# Mutating a helical minibinder against a clostridial rhodanese-like protein

The starting design was a 63-residue minibinder set against a rhodanese-like domain-containing protein from Clostridia. All structures and binding effects described here came from computation rather than measurement.

Target: MLKKIKNILLYRNLEGKDITYDTAKKIIKKERECYLIDVRSKQEYEEGHLQGAINICLYDMEKNIEKKVKNRQAKIILYCASGVRSKKAREILENMGYKDVYSLKYGILGVN

Starting design: NPDTPEQQAIRRRLTRMRAFALDYAELAALELGLSEEERQRRAAAVREGFRRLFQAFLGRDPD

A model of the two together, with the target as the first chain:
Amino acid sequence: MLKKIKNILLYRNLEGKDITYDTAKKIIKKERECYLIDVRSKQEYEEGHLQGAINICLYDMEKNIEKKVKNRQAKIILYCASGVRSKKAREILENMGYKDVYSLKYGILGVN
Amino acid sequence: NPDTPEQQAIRRRLTRMRAFALDYAELAALELGLSEEERQRRAAAVREGFRRLFQAFLGRDPD
């Protein structure tokens, strides 16, 4: 029972950080230090990506994030094709101590 | 360049399928600890498979 409650709370906390693209645009406009990060492959990124995004693919996330974002309090918005990879990337960054990490709900599919 | 409504629906469906397929393939590769070469090979296979589906159903490559 306690394990199930802990898992439910952790799962809900992670899901509370899935945001729409409309919300992401508001955050980017408002915040002084906000990073939009495409966690797809370099090839996917080069074929087309969201305006203002930098690319750190999921496999290189743990290795490369500190080179790009030293401030653990910076707001980070992650996205991928459908939202699946970016949820994993958010988990990785949260485990590294990044405090303010979001994932685009539905990835690029959710962008008009 | 104008798609019919049926072609638009097919394009949307194939585009969604490809997005999820790429996402899950790359996540699985991470979880399995695959080399960069094997990850790239799998991603390329997914992309080629969908290129063939776009050709088969729409007569053209993905946008």

The binder's first helix lay across the target's Cys80–Gly83 loop and the helix following it. Binder Arg16, Ala19 and Phe20 rested against target Leu109, Asp23 met the loop, and Tyr24 and Leu27 touched target Val84 and Lys88, respectively. Binder Glu26 and Leu30 reached target Tyr59. From the second helix, Arg39 also touched Tyr59, while Arg47 paired with target Glu47.

Each step mutated the template, meaning the best design up to that point, and was judged against it.

## Step 1: L22Y and L30D

Here L22Y with L30D sharply lowered predicted binding. Binder Leu22 had only grazed target Glu44 and Arg85, whereas Leu30 had nestled against Leu58, Tyr59 and Lys88. The variant could not be placed reliably. Burying a charge on that largely nonpolar patch may have been costly, though the two mutations were not separated.

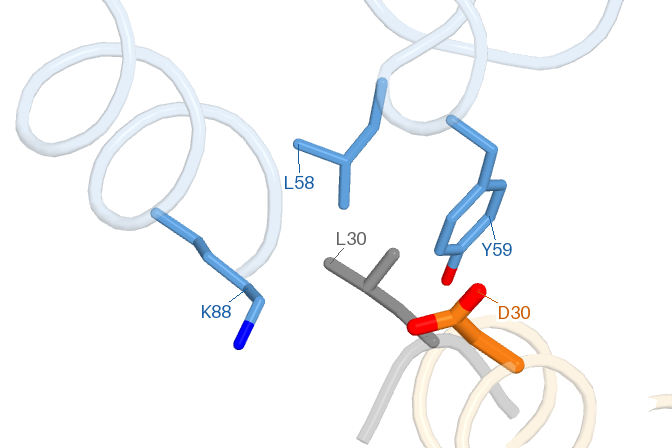
L30D beside target Leu58, Tyr59 and Lys88, with the old side chain in gray, the new one in orange and target residues in blue. In every panel, a dashed line is a polar contact in that particular model; the text follows the consensus of the predictions, so the two can differ.

## Step 2: A29G

A29G gave what was probably a worse binder in the model. Binder Ala29 had brushed target Tyr59, and glycine made no lasting contact. So light a touch hardly explained the loss; glycine's flexibility may also have loosened the helix.

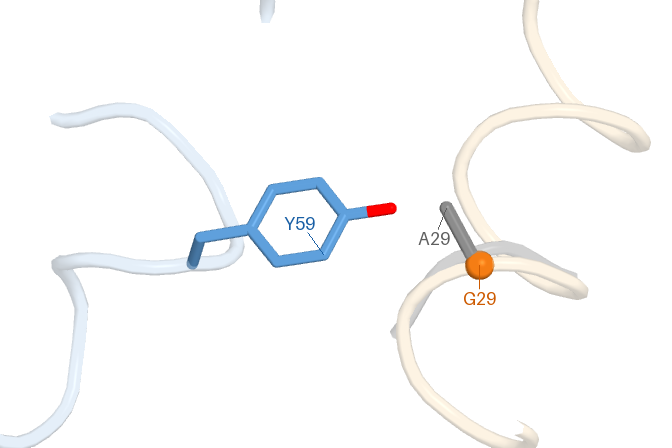
A29G near target Tyr59.

## Step 3: R39Y and R47E

R39Y with R47E seemed to diminish predicted affinity greatly. Binder Arg39 had leaned on target Tyr59, and Arg47 had formed a salt bridge with target Glu47. No dependable pose emerged. Turning that bridge into a meeting of two acids was a plausible cause, but R39Y could have contributed.

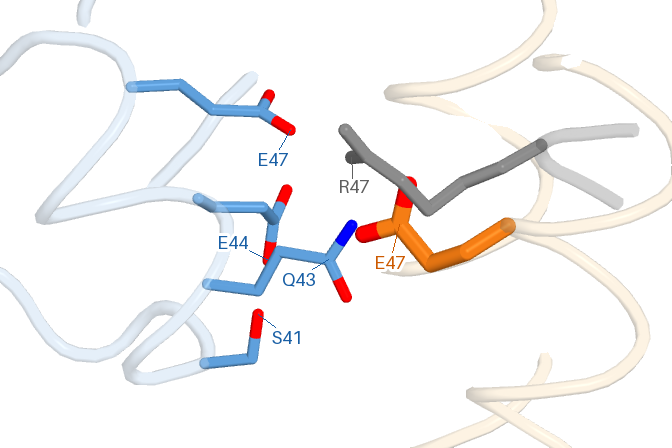
R47E with target Ser41, Gln43, Glu44 and Glu47.

## Step 4: A19M and E26R

When A19M and E26R were introduced, the modelled complex was much weaker. Binder Ala19 had fitted against target Ala81 and Leu109, while Glu26 had hydrogen-bonded to Tyr59 and lain along Arg85. The variant's position was uncertain. Methionine may have crowded a small space, or the new arginine may have repelled Arg85.

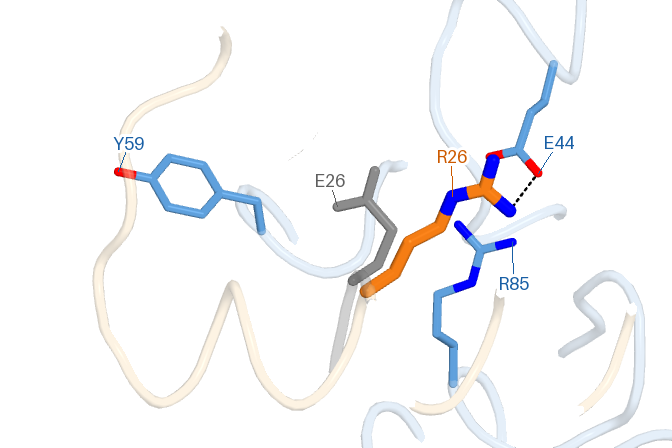
E26R among target Glu44, Tyr59 and Arg85.

## Step 5: D23S

Here D23S alone cut predicted binding severely. Binder Asp23 had hydrogen-bonded to the backbone of target Ser82, Gly83 and Val84 and to the Ser82 side chain, and had formed a salt bridge with Arg85. With serine, the model found no convincing placement. Backbone NH groups gathered at the start of a helix suit an anion, and a short, neutral serine presumably could not satisfy them.

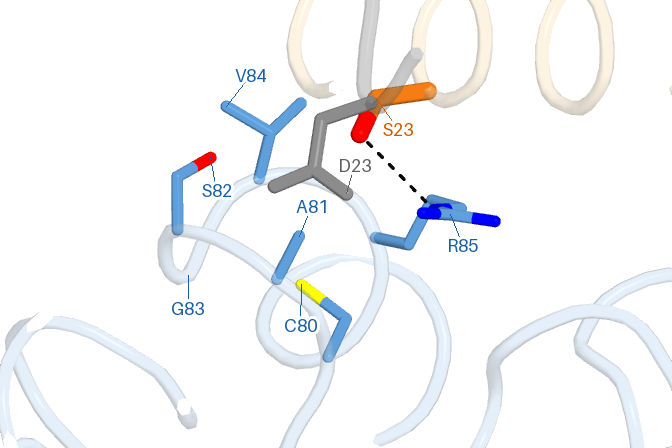
D23S at the target segment from Cys80 to Arg85.

## Step 6: R16S

R16S was probably a neutral change for predicted binding. Binder Arg16 had rested on target Leu109, which serine only skimmed. That contact apparently mattered little, and the template kept its arginine.

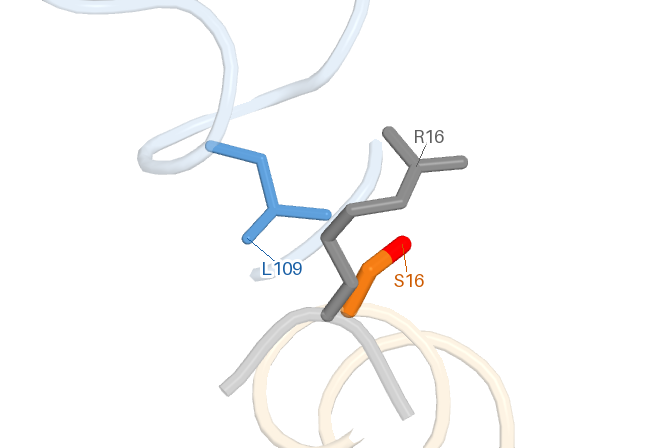
R16S next to target Leu109.

## Step 7: F20Y and D23Y

F20Y with D23Y appeared to reduce computed affinity drastically. Binder Phe20 had covered target Ser82, Val84 and Leu109, beside the hydrogen bonds of Asp23. The variant had no trustworthy pose. Given step 5, losing the aspartate was the likelier cause, and the pair revealed little about Tyr20.

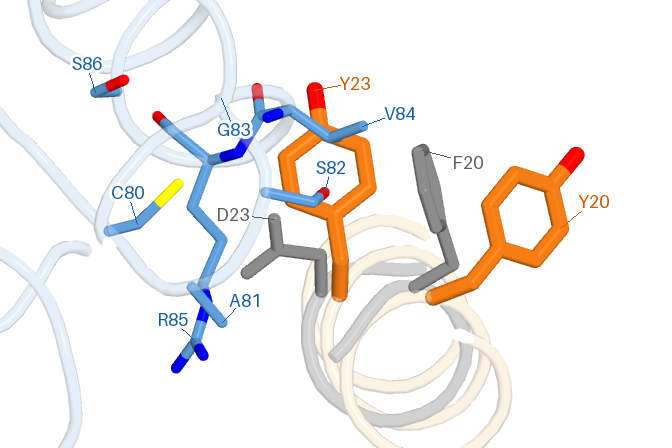
D23Y and F20Y overlaid on the template's pose, with target Cys80 through Ser86.

## Step 8: R47F

With R47F, the predicted complex was weaker. Binder Arg47 gave up its salt bridge with target Glu47, and phenylalanine settled against Gln43 and Glu44. Binder Leu22 gained contact with Glu44, but Phe20 left Leu109, and Asp23 lost its packing on Ser82 and its bond to the Gly83 backbone. A ring seemed a poor substitute for a positive charge on this acidic patch.

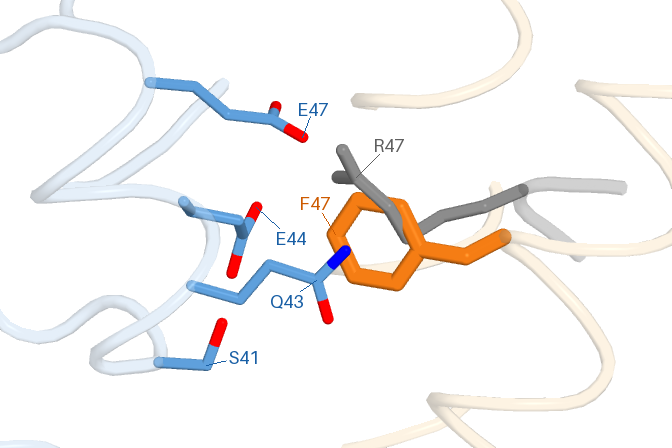
R47F facing target Ser41, Gln43, Glu44 and Glu47.

## Step 9: L30I

Here L30I held predicted binding about steady. Binder Ile30 still lay against target Leu58 and Tyr59, though without leucine's Lys88 contact or backbone hydrogen bond to Tyr59. Similar nonpolar bulk seemed sufficient. The template retained Leu30.

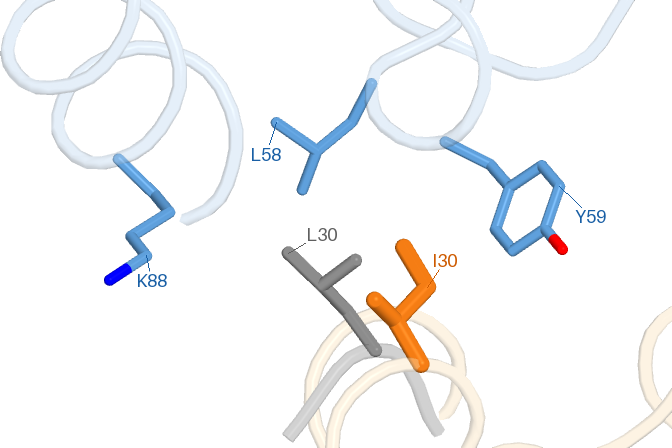
L30I against target Leu58, Tyr59 and Lys88.

## Step 10: F20Y and E26D

F20Y with E26D made what was probably a better binder, as modelled. Binder Tyr20 kept phenylalanine's contacts with target Ser82, Val84 and Leu109. Binder Asp26 lost glutamate's hydrogen bonds to Tyr59 but formed a salt bridge with Arg85, despite sitting near the like-charged Glu44. The shorter acid may have met Arg85 more favorably, although neither mutation was tested alone. Both entered the template.

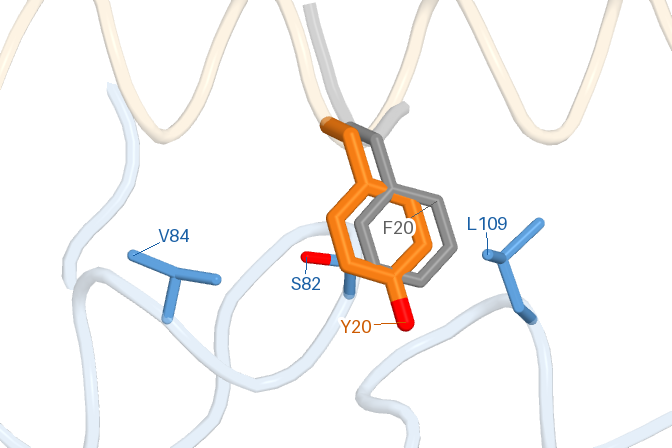
F20Y with target Ser82, Val84 and Leu109.

## Step 11: L22N and L34K

L22N with L34K seemed to erode predicted affinity badly. Binder Asn22 turned a marginal contact into packing and a hydrogen bond with target Glu44, and binder Arg47 gained a bond to Gln43. However, Lys34 lost the backbone hydrogen bond that Leu34 had made to target Tyr59, and Asp23 lost its bond to Gly83. The new polar contacts apparently did not compensate, though these shifts only partly explained so large a drop.

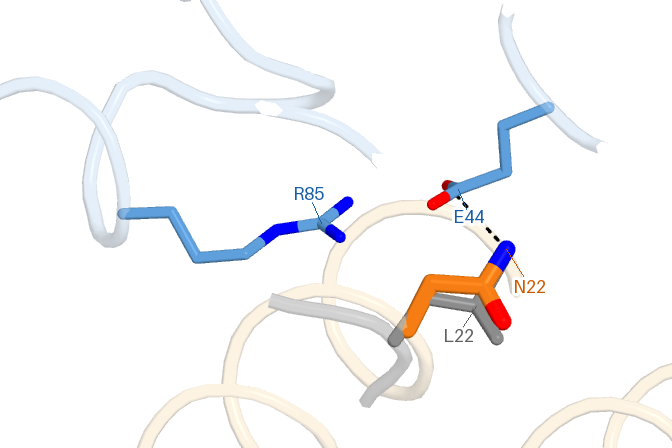
L22N near target Glu44 and Arg85.

## Step 12: Y24V

Once Y24V was introduced, the modelled complex was far weaker. Binder Tyr24 had lain on target Val84; valine made no consistent contact, and Tyr20 also slipped off Leu109. The large ring probably covered Val84 and supported its neighbor, while valine is both shorter and less suited to a helix.

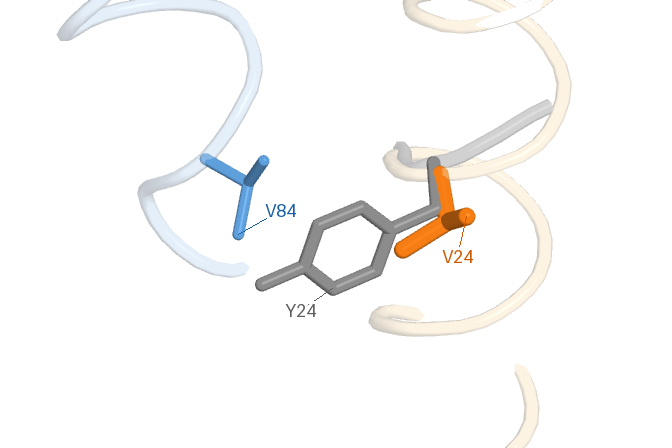
Y24V beside target Val84.

## Step 13: D23Y

Here D23Y lowered predicted binding steeply. In this template, binder Asp23 had bonded to the target backbone from Ala81 through Val84 and still paired with Arg85. Tyrosine left no credible pose, even without an accompanying mutation. Since both a smaller and a larger neutral residue had fared poorly, the site appeared to need a compact negative charge.

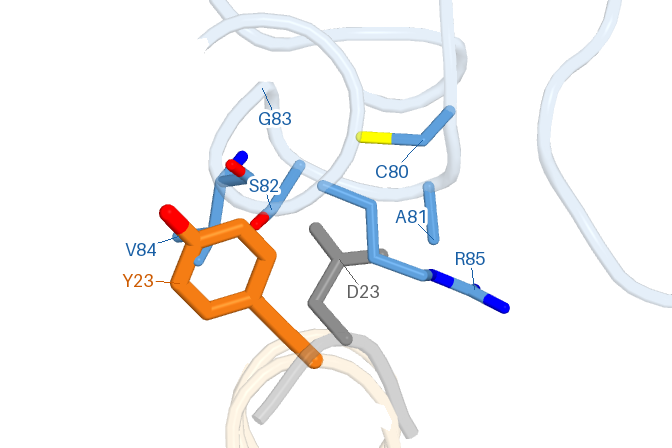
D23Y superimposed on the template's pose, with target Cys80 through Arg85.

## Step 14: L30G

By prediction, L30G was probably a poorer binder. Binder Leu30 had contacted target Leu58, Tyr59 and Lys88, while glycine scarcely reached Tyr59. Binder Asp26 gained a backbone bond to Tyr59 and moved clear of Glu44, and Leu27 picked up Arg85, but Tyr20 lost Leu109. Together with the tolerated isoleucine, this suggested a need for nonpolar bulk at position 30.

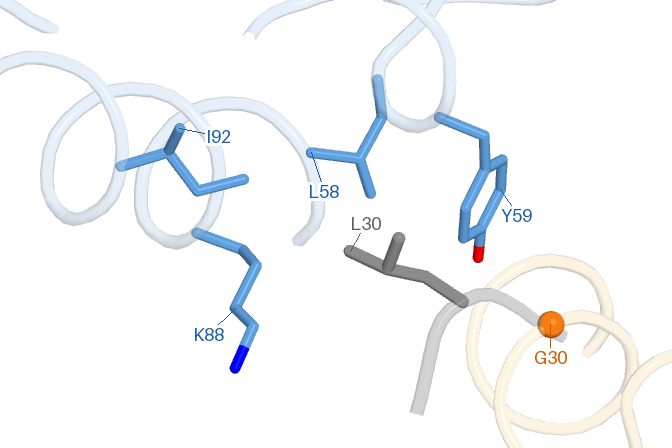
L30G with target Leu58, Tyr59, Lys88 and Ile92.

## Step 15: A43E

A43E seemed to enhance predicted affinity. Binder Ala43 had made no persistent contact, whereas glutamate reached a hydrogen bond with target Ser41, and binder Leu22 now packed against Glu44. These gains presumably outweighed placing another acid close to Glu44. A43E joined the template.

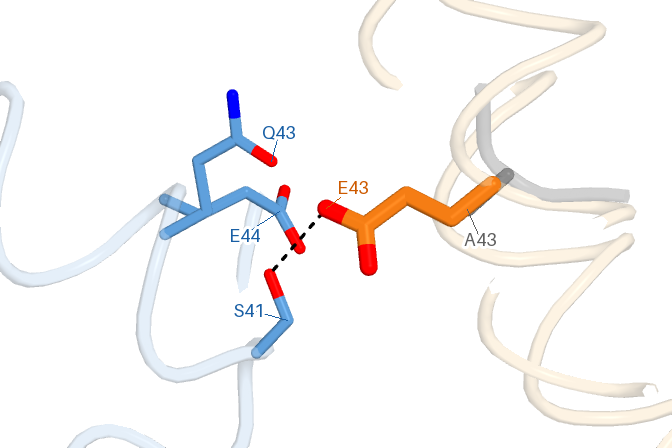
A43E near target Ser41, Gln43 and Glu44.

## Step 16: G33S and L34K

When G33S and L34K were introduced, the predicted complex was little different. Binder Ser33 lost glycine's faint touch on target Tyr59, while Lys34 kept the backbone hydrogen bond to it, which needs no particular side chain. This cast suspicion on L22N in step 11, without settling the matter, because the template and partner mutation differed. Neither change was kept.

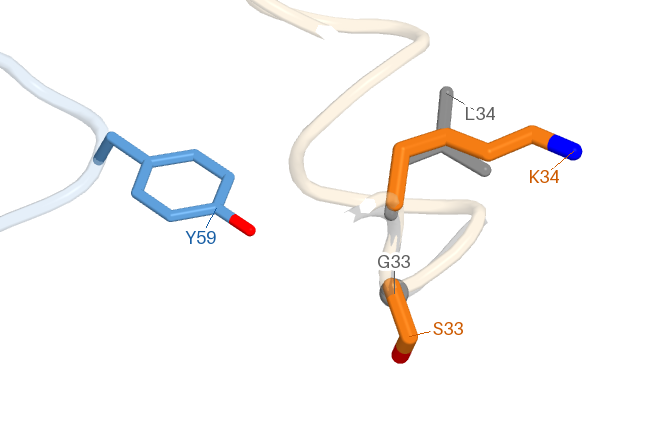
L34K and G33S near target Tyr59.

## Step 17: L22E and L27K

Here L22E with L27K lowered predicted binding. Binder Leu22 had packed on target Glu44, and Glu22 instead brought a like charge beside it. Binder Leu27 had rested on target Lys88, whereas Lys27 only brushed Leu58, Val84, Arg85 and Lys88. Each mutation traded packing for possible repulsion, so either could have been responsible. The template stood.

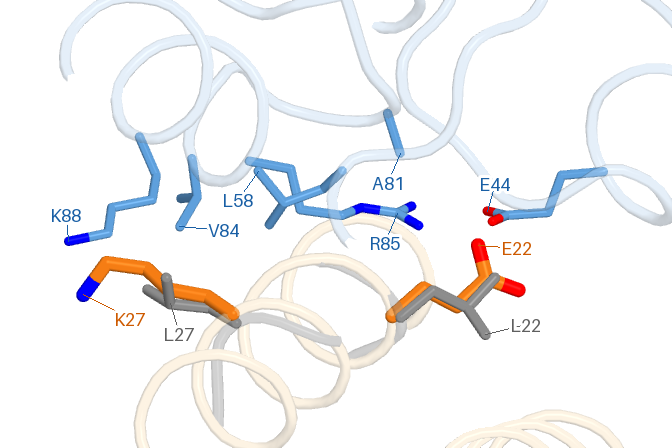
L27K and L22E with target Glu44, Leu58, Ala81, Val84, Arg85 and Lys88.

## The final design

The best design was the one from step 15, carrying F20Y, E26D and A43E. It was predicted to bind far better than the start, with a confidently modelled interface in which binder Arg18 joined Arg47 in pairing with target Glu47.

Final design: NPDTPEQQAIRRRLTRMRAYALDYADLAALELGLSEEERQRREAAVREGFRRLFQAFLGRDPD

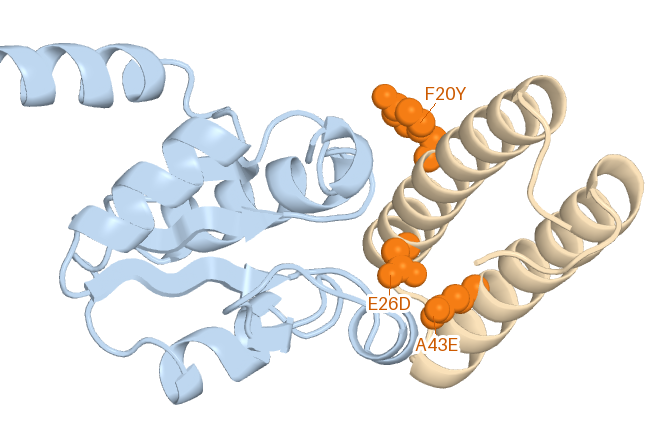
The whole final complex, with the target in pale blue, the binder in pale orange and side chains that differ from the start as orange spheres.

## What the target asked of a binder

The predictions favored, above all, an aspartate at binder position 23, held by the target's Ala81–Val84 backbone and Arg85. Around it they favored aromatic rings at 20 and 24 over target Val84, and leucine or isoleucine at 30 against Leu58 and Tyr59. On the polar side, they favored arginine at 47 opposite target Glu47 and glutamate at 43 reaching Ser41. Aspartate at 26, facing Arg85, was supported only in combination with Tyr20.

Binder positions 16, 33 and 34 appeared more tolerant. The predictions argued against neutral replacements for Asp23, valine at 24, glycine at 29 or 30, and phenylalanine at 47. Less certainly, since the evidence came from paired mutations, they favored keeping Ala19 small and Leu22 and Leu27 nonpolar, and avoiding a positive charge at 26 or a negative one at 30 or 47.